# Mutating a minibinder against an FG-GAP repeat protein

The surface this binder covers is a group of β-strands, rich in aromatic residues, together with their neighbouring loops. It belongs to an FG-GAP repeat protein from Frondihabitans sp. PhB188, and the sequence shown may be a single domain of that protein.

Target sequence: MAYYYRYSTSWTRSATFSLTNTTNARLGYSGAISPDGNRIILGAPYYAATAGGREFISEKSGSTWGVLTTIGPLGNNSTSSRVGISSAFGTNSRLVIGGNMQKNSDGIVTGLAYLVDIS

Starting minibinder, 76 residues: MKFDDKNLEYDMLFNPDSEVALVNLRDKSLPPDVPPLSAYISKDEVLFLGSGEVDEETLERVRKKVLEEYNEDLSQ

In silico complex, binder last:
């Protein structure tokens, strides 16, 4: 679970983020807030039975954060690749996402970083 | 003097055009595989995104420390 706090004159916990029907995905292991403050990304590196990992995004509409949606499966994350171990914004629309146990096409563990453009 | 402040590292990226700072916060007392926490600072608000619940005392210490650096960057 990930927790979002806002201060203007006092602190409030103005959002929480969770996944339904999943166990031990570690949502919020990594996370980032976009430069304009309107987007967040959250990594869940243990997502799925294989712990391949998944990255999620929420976008603020007015004062309300939207439901988490997936930034698709990245690479061949079906086998303990840990996608979502790290997360960052480059711009409001460009992300860098890590998977530290990702295997290359030869099956060698090399780790990978993904550049992802979102609309 | 609070001992918790001695364990926090800050890495701030300030944009002078937007007057927004993005901050990564790391607690040095935690294992190095624990990811840093994220904050967003502007003139109107401070936002904090974390993987666990954070008590208000800790949130206030973080706000005060990052605002010190933020205000220095604004004054340049």
């Amino acid at each position: 679970m990930a927790y979002y706090y806002r201060y203007s004159t006092s602190w409030t916990r103005s959002a929480t983020f969770s996944l339904t029907n999943t166990t031990n995905a570690r949502l919020g292991y990594s996370g980032a807030i976009s430069p304009d403050g309107n987007r967040i990304i959250l990594g869940a590196p243990y997502y799925a039975a294989t712990a391949g990992g998944r990255e999620f995004i929420s976008e603020k509409s007015g004062s309300t954060w939207g439901v988490l949606t997936t930034i698709g499966p990245l690479g061949n994350n079906s086998t303990s690749s840990r996608v979502g171990i790290s997360s960052a914004f480059g711009t409001n629309s460009r992300l860098v996402i890590g998977g530290n146990m990702q295997k290359n096409s030869d099956g060698i563990v090399t780790g990978l970083a993904y550049l992802v453009d979102i609309s | 003097m609070k001992f918790d402040d001695k364990n926090l590292e800050y890495d701030m990226l300030f944009n002078p055009d937007s007057e927004v700072a993005l901050v990564n916060l790391r607690d040095k007392s935690l294992p190095p595989d624990v990811p840093p926490l994220s904050a967003y600072i502007s003139k109107d608000e401070v936002l904090f995104l974390g993987s666990g619940e954070v008590d208000e005392e800790t949130l206030e210490r973080v706000r005060k420390k990052v605002l010190e650096e933020y205000n220095e960057d604004l004054s340049q």

Nothing here comes from a binding experiment; every structure and effect is a prediction. All mutations are in the binder, and each variant is built on and compared with the working design, the best so far. At first this is the starting sequence, which has no reliably modelled placement on the target.

## Tyr40→Trp

What does a larger aromatic ring do in the binder's third strand?

Result: Predicted affinity increases greatly, and this becomes the working design. The binder now has a defined position, with Trp40 lying against target Ile33, Pro35, Asp36 and Gly37 and hydrogen bonding to the backbone of Ser34 and Pro35. The broad indole probably suits this loop because it combines a flat nonpolar face with polar bonding.

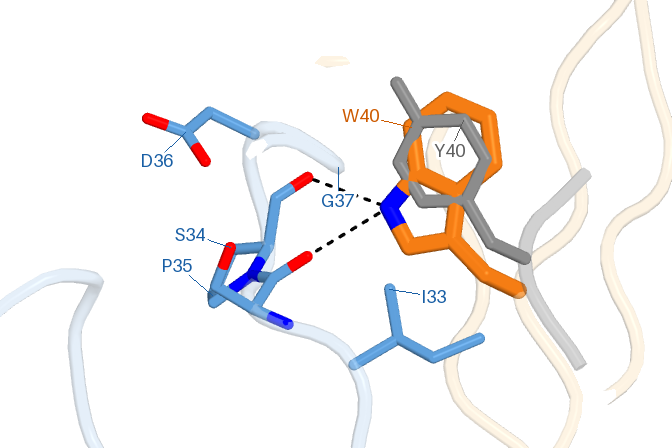
Tyr40→Trp beside target Ile33 to Gly37, with the old side chain gray, the new one orange and target residues blue. These views use one predicted model apiece and draw its polar contacts as dashes; the text goes by what most predictions agree on, which may be fewer bonds.

## Phe48→Gly and Val54→Ile

What if the fourth strand loses a ring while the following loop gains a methyl group?

Result: The variant is predicted to bind far worse and is dropped. It can no longer be placed reliably. Phe48 pairs its backbone with target Tyr5 and rests against Tyr5 and Trp11, while the Val54 backbone also bonds to Tyr5. Glycine removes the ring and favors strands poorly, making it the likelier cause, though the mutations are not separated.

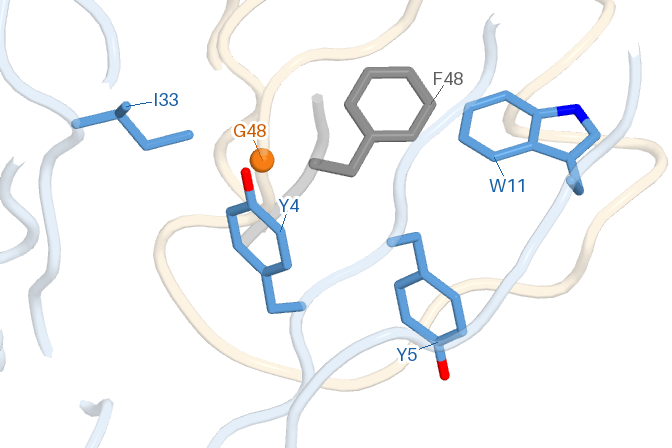
Phe48→Gly near target Tyr4, Tyr5, Trp11 and Ile33, with the variant laid onto the earlier pose.

## Leu22→Gln and Leu47→Ile

How do an amide in the second strand and a β-branched residue in the fourth fare?

Result: The predicted effect is positive, and both mutations join the working design. Gln22 keeps leucine's contact with target Pro35 and adds a hydrogen bond to the Ile33 backbone. Ile47 stays against target Tyr4 and Ile33 but leaves Arg6. Binder Val46 also loses target Trp11, and Phe48 its side-chain contact with Tyr5. The new bond or isoleucine's preference for strands may outweigh these losses.

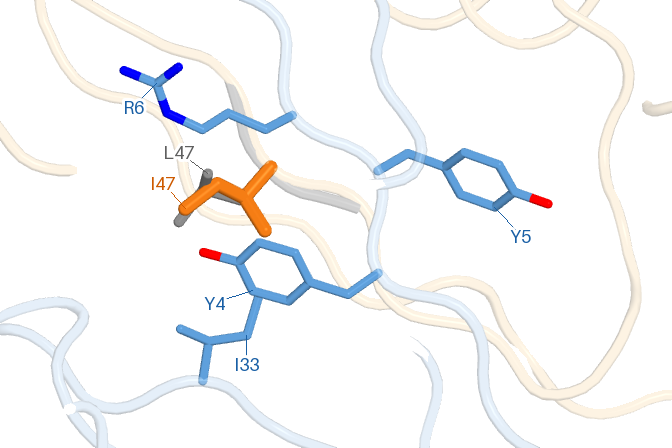
Leu47→Ile with target Tyr4, Tyr5, Arg6 and Ile33.

## Trp40→Met

Can a flexible nonpolar chain stand in for the indole?

Result: Predicted affinity decreases, so tryptophan stays. Met40 still reaches target Ile33, but the contacts with Asp36 and Gly37 and the bonds to the Ser34 and Pro35 backbone vanish. Binder Gln22 and Val54 also lose some packing, while Ile47 regains target Arg6. Nonpolar character alone seems insufficient for this loop.

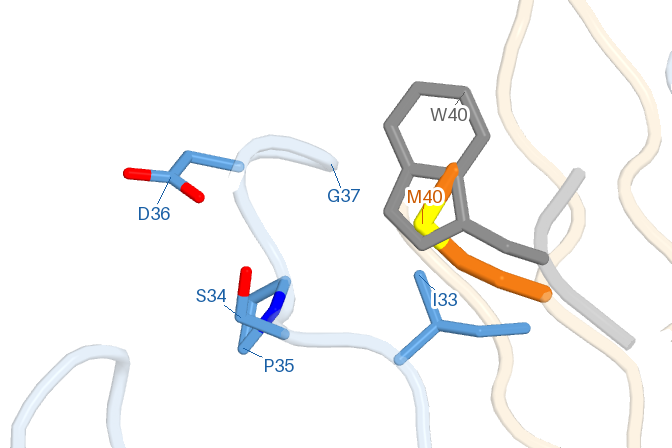
Trp40→Met alongside target Ile33 to Gly37.

## Trp40→Val and Asp44→Trp

What happens with valine at position 40 and tryptophan in a nearby binder loop?

Result: The predicted effect is strongly negative, and neither mutation is kept. No dependable binding arrangement remains. Valine is probably too short to cover the target loop, and its side chain cannot hydrogen bond. Asp44 only grazes target Tyr7 and Ser8, but a bulky replacement could do harm of its own.

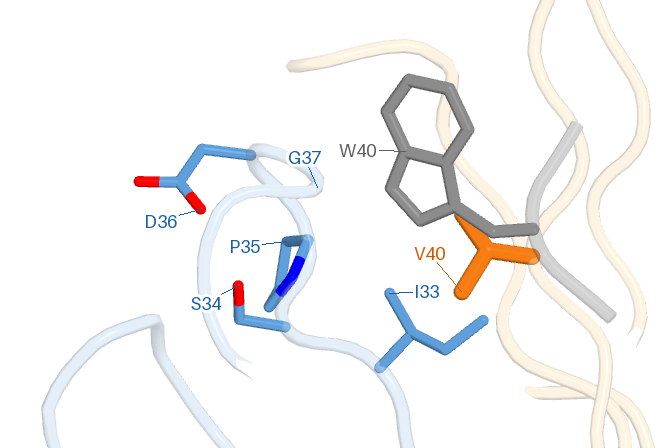
Trp40→Val at target Ile33 to Gly37.

## Asn24→Asp and Gly50→Gln

Does it matter if the second strand gains a charge and a fourth-strand glycine gains a side chain?

Result: Predicted affinity is essentially unchanged, and the working design stays as it is. Asp24, like asparagine, only brushes target Gly31. Gln50 keeps the backbone pairing with target Tyr3, which needs no side chain, and adds nothing new. Binder Leu49 loses contact with target Ile40 at no evident cost.

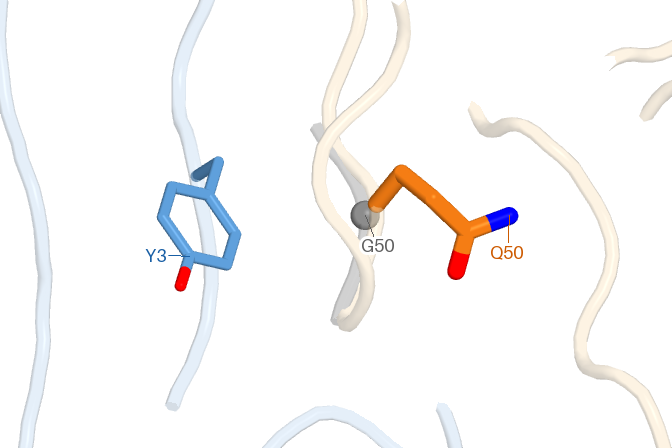
Gly50→Gln next to target Tyr3.

## Trp40→Lys

Could a positive charge serve next to target Asp36?

Result: This variant is predicted to bind much worse and is set aside. Its position on the target becomes uncertain. Lysine might in principle pair with Asp36, but its thin, mobile chain apparently cannot replace the ring that spans Ile33 to Gly37 and bonds to the loop's backbone.

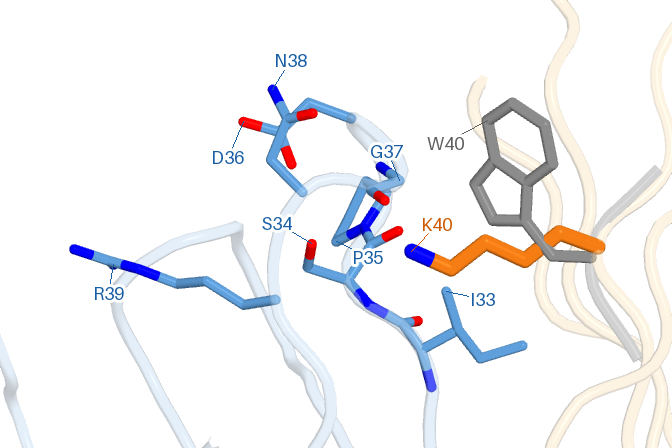
Trp40→Lys near target Ile33 to Arg39, with the variant laid onto the earlier pose.

## Glu56→Arg and Arg63→Leu

What follows when the binder's helix gains an arginine at one position and loses one at another?

Result: Predicted affinity decreases sharply, and the pair is discarded. The model no longer settles on a complex. In the working design, Glu56 lies against target Trp11, and Arg63 against Tyr7 and Trp11. Leucine may lack arginine's reach and flat charged tip, which suits aromatic rings, or Arg56 may be repelled by target Arg13.

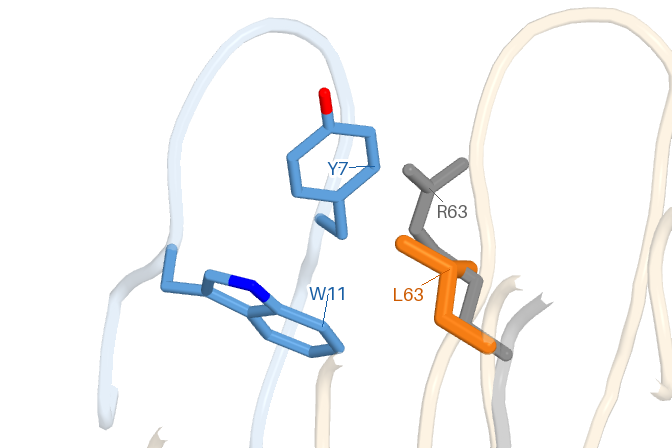
Arg63→Leu with target Tyr7 and Trp11.

## Leu49→Ile and Leu59→Met

Are leucines in the fourth strand and the helix interchangeable with similar nonpolar residues?

Result: The variant is predicted to bind worse, so both leucines remain. Ile49 keeps target Ile33 and Ile40 but loses Tyr4 and Leu42, whereas Met59 preserves the contacts with Tyr5 and Trp11. Binder Gln22 shifts from target Ile33 and Pro35 to Gly31 and Ala32, binder Pro36 meets target Tyr29, and Trp40 loses its bond to target Pro35. Branching closer to the backbone may fit this hydrophobic patch less well.

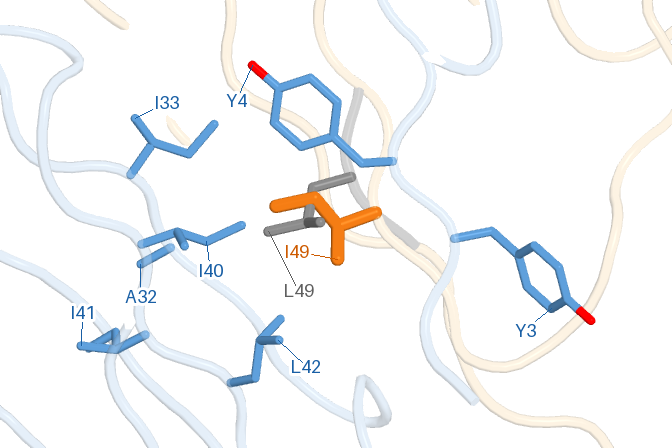
Leu49→Ile among target Tyr3, Tyr4, Ala32, Ile33, Ile40, Ile41 and Leu42.

## Pro35→Val and Glu56→Phe

What comes of valine in a binder loop and an aromatic ring on the helix?

Result: Predicted affinity increases, and both mutations are carried forward. Where glutamate meets only target Trp11, Phe56 nestles against Tyr5, Trp11 and Thr12. Binder Phe48 regains its packing with Tyr5 as Val54 loses its own. Val35 makes less contact with target Tyr29 than proline does, so the enlarged aromatic cluster is the more plausible explanation, although it is not tested alone.

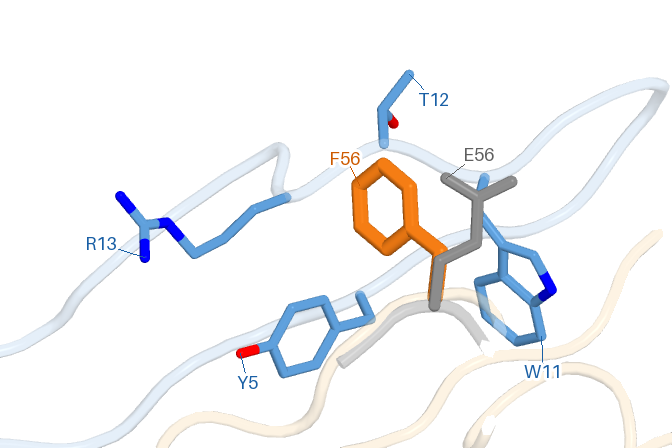
Glu56→Phe with target Tyr5, Trp11, Thr12 and Arg13.

## Ser51→Glu and Glu69→Gln

What is the effect of adding an acid at the end of the fourth strand and removing one from the helix?

Result: The pair is predicted to bind better and enters the working design. Serine touches only target Gly28. Glu51 keeps that contact, adds backbone pairing with Gly28, and lies along Arg26, forming a salt bridge. Position 69 has no lasting target contact with either residue, so the gain probably comes from Glu51.

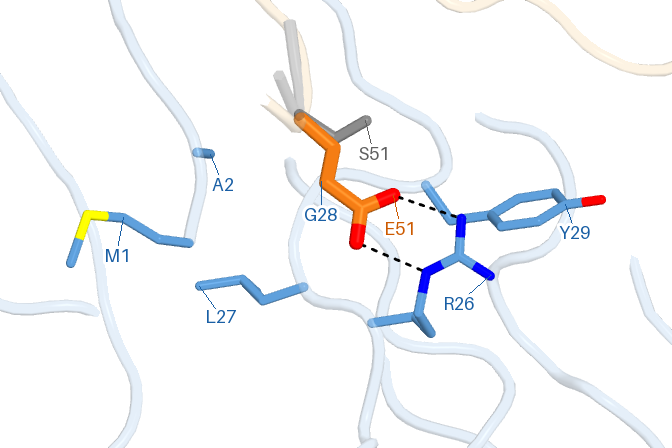
Ser51→Glu near target Met1, Ala2 and Arg26 to Tyr29.

## Val46→Asn and Gly50→Met

How does the fourth strand respond to asparagine near one end and methionine near the other?

Result: The predicted effect is negative, and the working design is retained. Both positions keep their backbone pairing, with target Tyr7 and Tyr3 respectively, and Met50 adds contact with Tyr5. However, Phe48 loses its packing with Tyr5, and Glu51 loses its packing with Arg26 and backbone bond to Gly28. Methionine may displace its neighbours, or asparagine may weaken the strand.

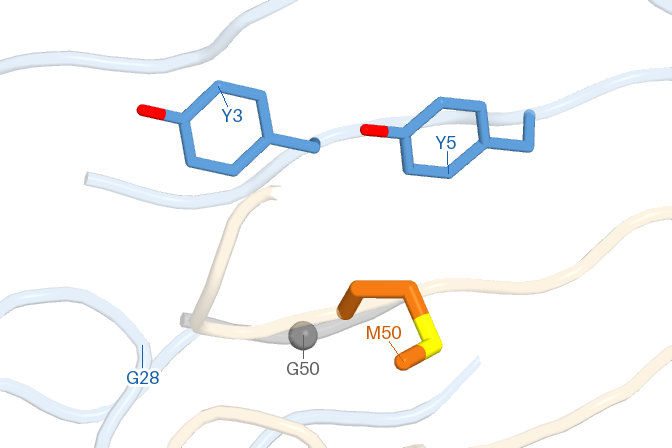
Gly50→Met with target Tyr3, Tyr5 and Gly28.

## Glu45→Gln and Glu53→Lys

What if one binder glutamate is neutralized and another has its charge reversed?

Result: Predicted affinity decreases steeply, and both glutamates stay. The variant has no trustworthy placement. Glu45 forms a salt bridge with target Arg6, while Glu53 forms one with Arg13 and rests on Tyr3. Neither replacement can make such a bridge, and lysine may repel Arg13, but their separate shares are unknown.

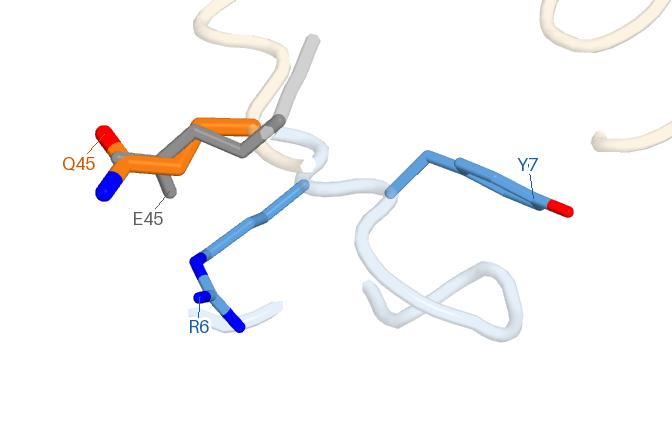
Glu45→Gln near target Arg6 and Tyr7, with the variant laid onto the earlier pose.

## Gly50→Lys and Glu60→Asp

How do a lysine in the fourth strand and a shorter acid on the helix perform?

Result: This variant is predicted to bind worse and is not adopted. Lys50 still pairs with target Tyr3, and Asp60 keeps the hydrogen bond to Trp11 while gaining side-chain contact with it. Binder Ile47 reaches target Arg6, and Gly52 pairs with target Met1. Yet Phe48 again loses its packing with Tyr5, and Glu51 its backbone bond to Gly28. A long side chain at position 50 may disturb these contacts, though glutamine is tolerated in the earlier design with Ser51.

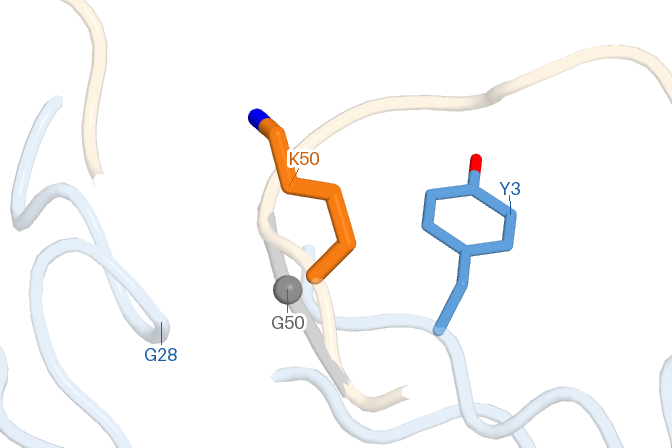
Gly50→Lys beside target Tyr3 and Gly28.

## Asp33→Lys and Glu53→Ser

What happens when acids in separate binder loops give way to lysine and serine?

Result: The predicted effect is large and negative, so the variant is dropped. Position 33 has no persistent target contact before or after. Ser53 loses both the contact with target Tyr3 and the salt bridge to Arg13. Both variants lacking Glu53 fare badly, which suggests that it matters, although each carries another mutation.

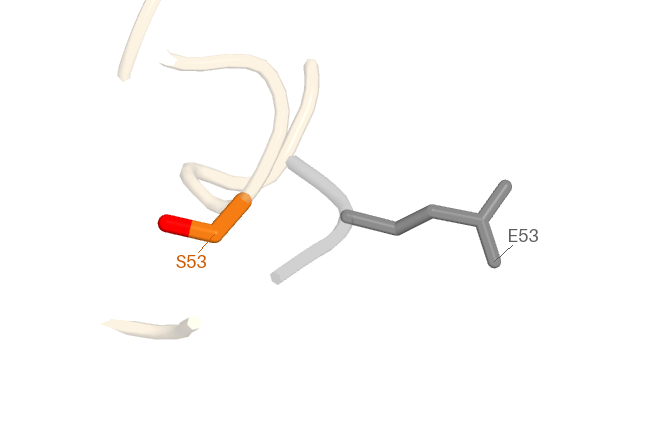
Glu53→Ser, with the old binder laid onto the new pose and no target residue close enough to draw.

## Asp44→Ser

Does the charge in the loop before the fourth strand matter?

Result: The predicted effect is neutral, and Asp44 stays. Serine, like aspartate, only skims target Tyr7 and Ser8, so this peripheral position seems not to need a charge.

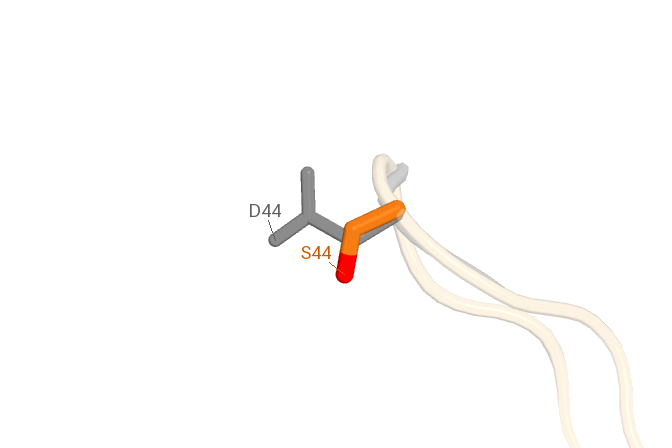
Asp44→Ser, with no target residue close enough to draw.

## What the target wants from a binder

The best design overall carries Leu22→Gln, Pro35→Val, Tyr40→Trp, Leu47→Ile, Ser51→Glu, Glu56→Phe and Glu69→Gln. It is predicted to bind far better than the start, with a confidently modelled interface.

Final sequence: MKFDDKNLEYDMLFNPDSEVAQVNLRDKSLPPDVVPLSAWISKDEVIFLGEGEVDFETLERVRKKVLEQYNEDLSQ

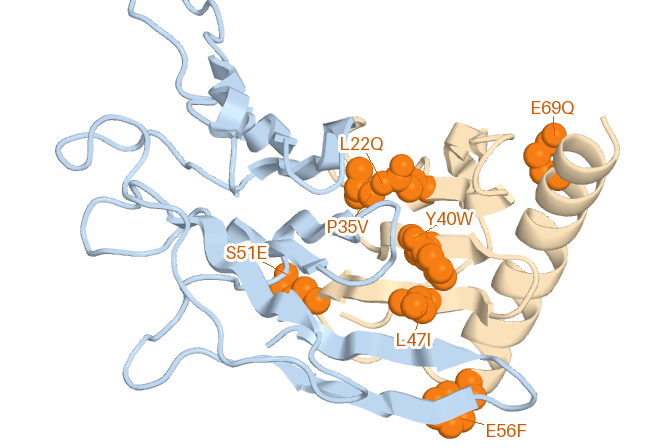
The final complex, with the target pale blue, the binder pale orange and side chains that differ from the start as orange spheres.

The predictions favor a binder strand that extends the target's sheet, with positions 46, 48 and 50 pairing with target Tyr7, Tyr5 and Tyr3. On one face, Ile47 and Leu49 cover the hydrophobic patch around target Tyr4 and Ile33. On the other, aromatic Phe48 and Phe56 gather with Leu59 around target Tyr5 and Trp11, supported by the hydrogen bond of Glu60 and the long side chain of Arg63.

At the target's Ile33 to Gly37 stretch, the clearest preference is for tryptophan at binder position 40, with polar Gln22 and Ser38 bonding to nearby target backbone. Glutamates at binder positions 45, 51 and 53 complement target Arg6, Arg26 and Arg13.

The predictions argue against replacing Trp40 with a smaller or charged residue. Less certainly, because these mutations come in pairs, they also argue against removing the Phe48 ring, β-branching at 49, methionine or lysine at 50, arginine at 56, shortening Arg63, and giving up the acids that face the target's arginines.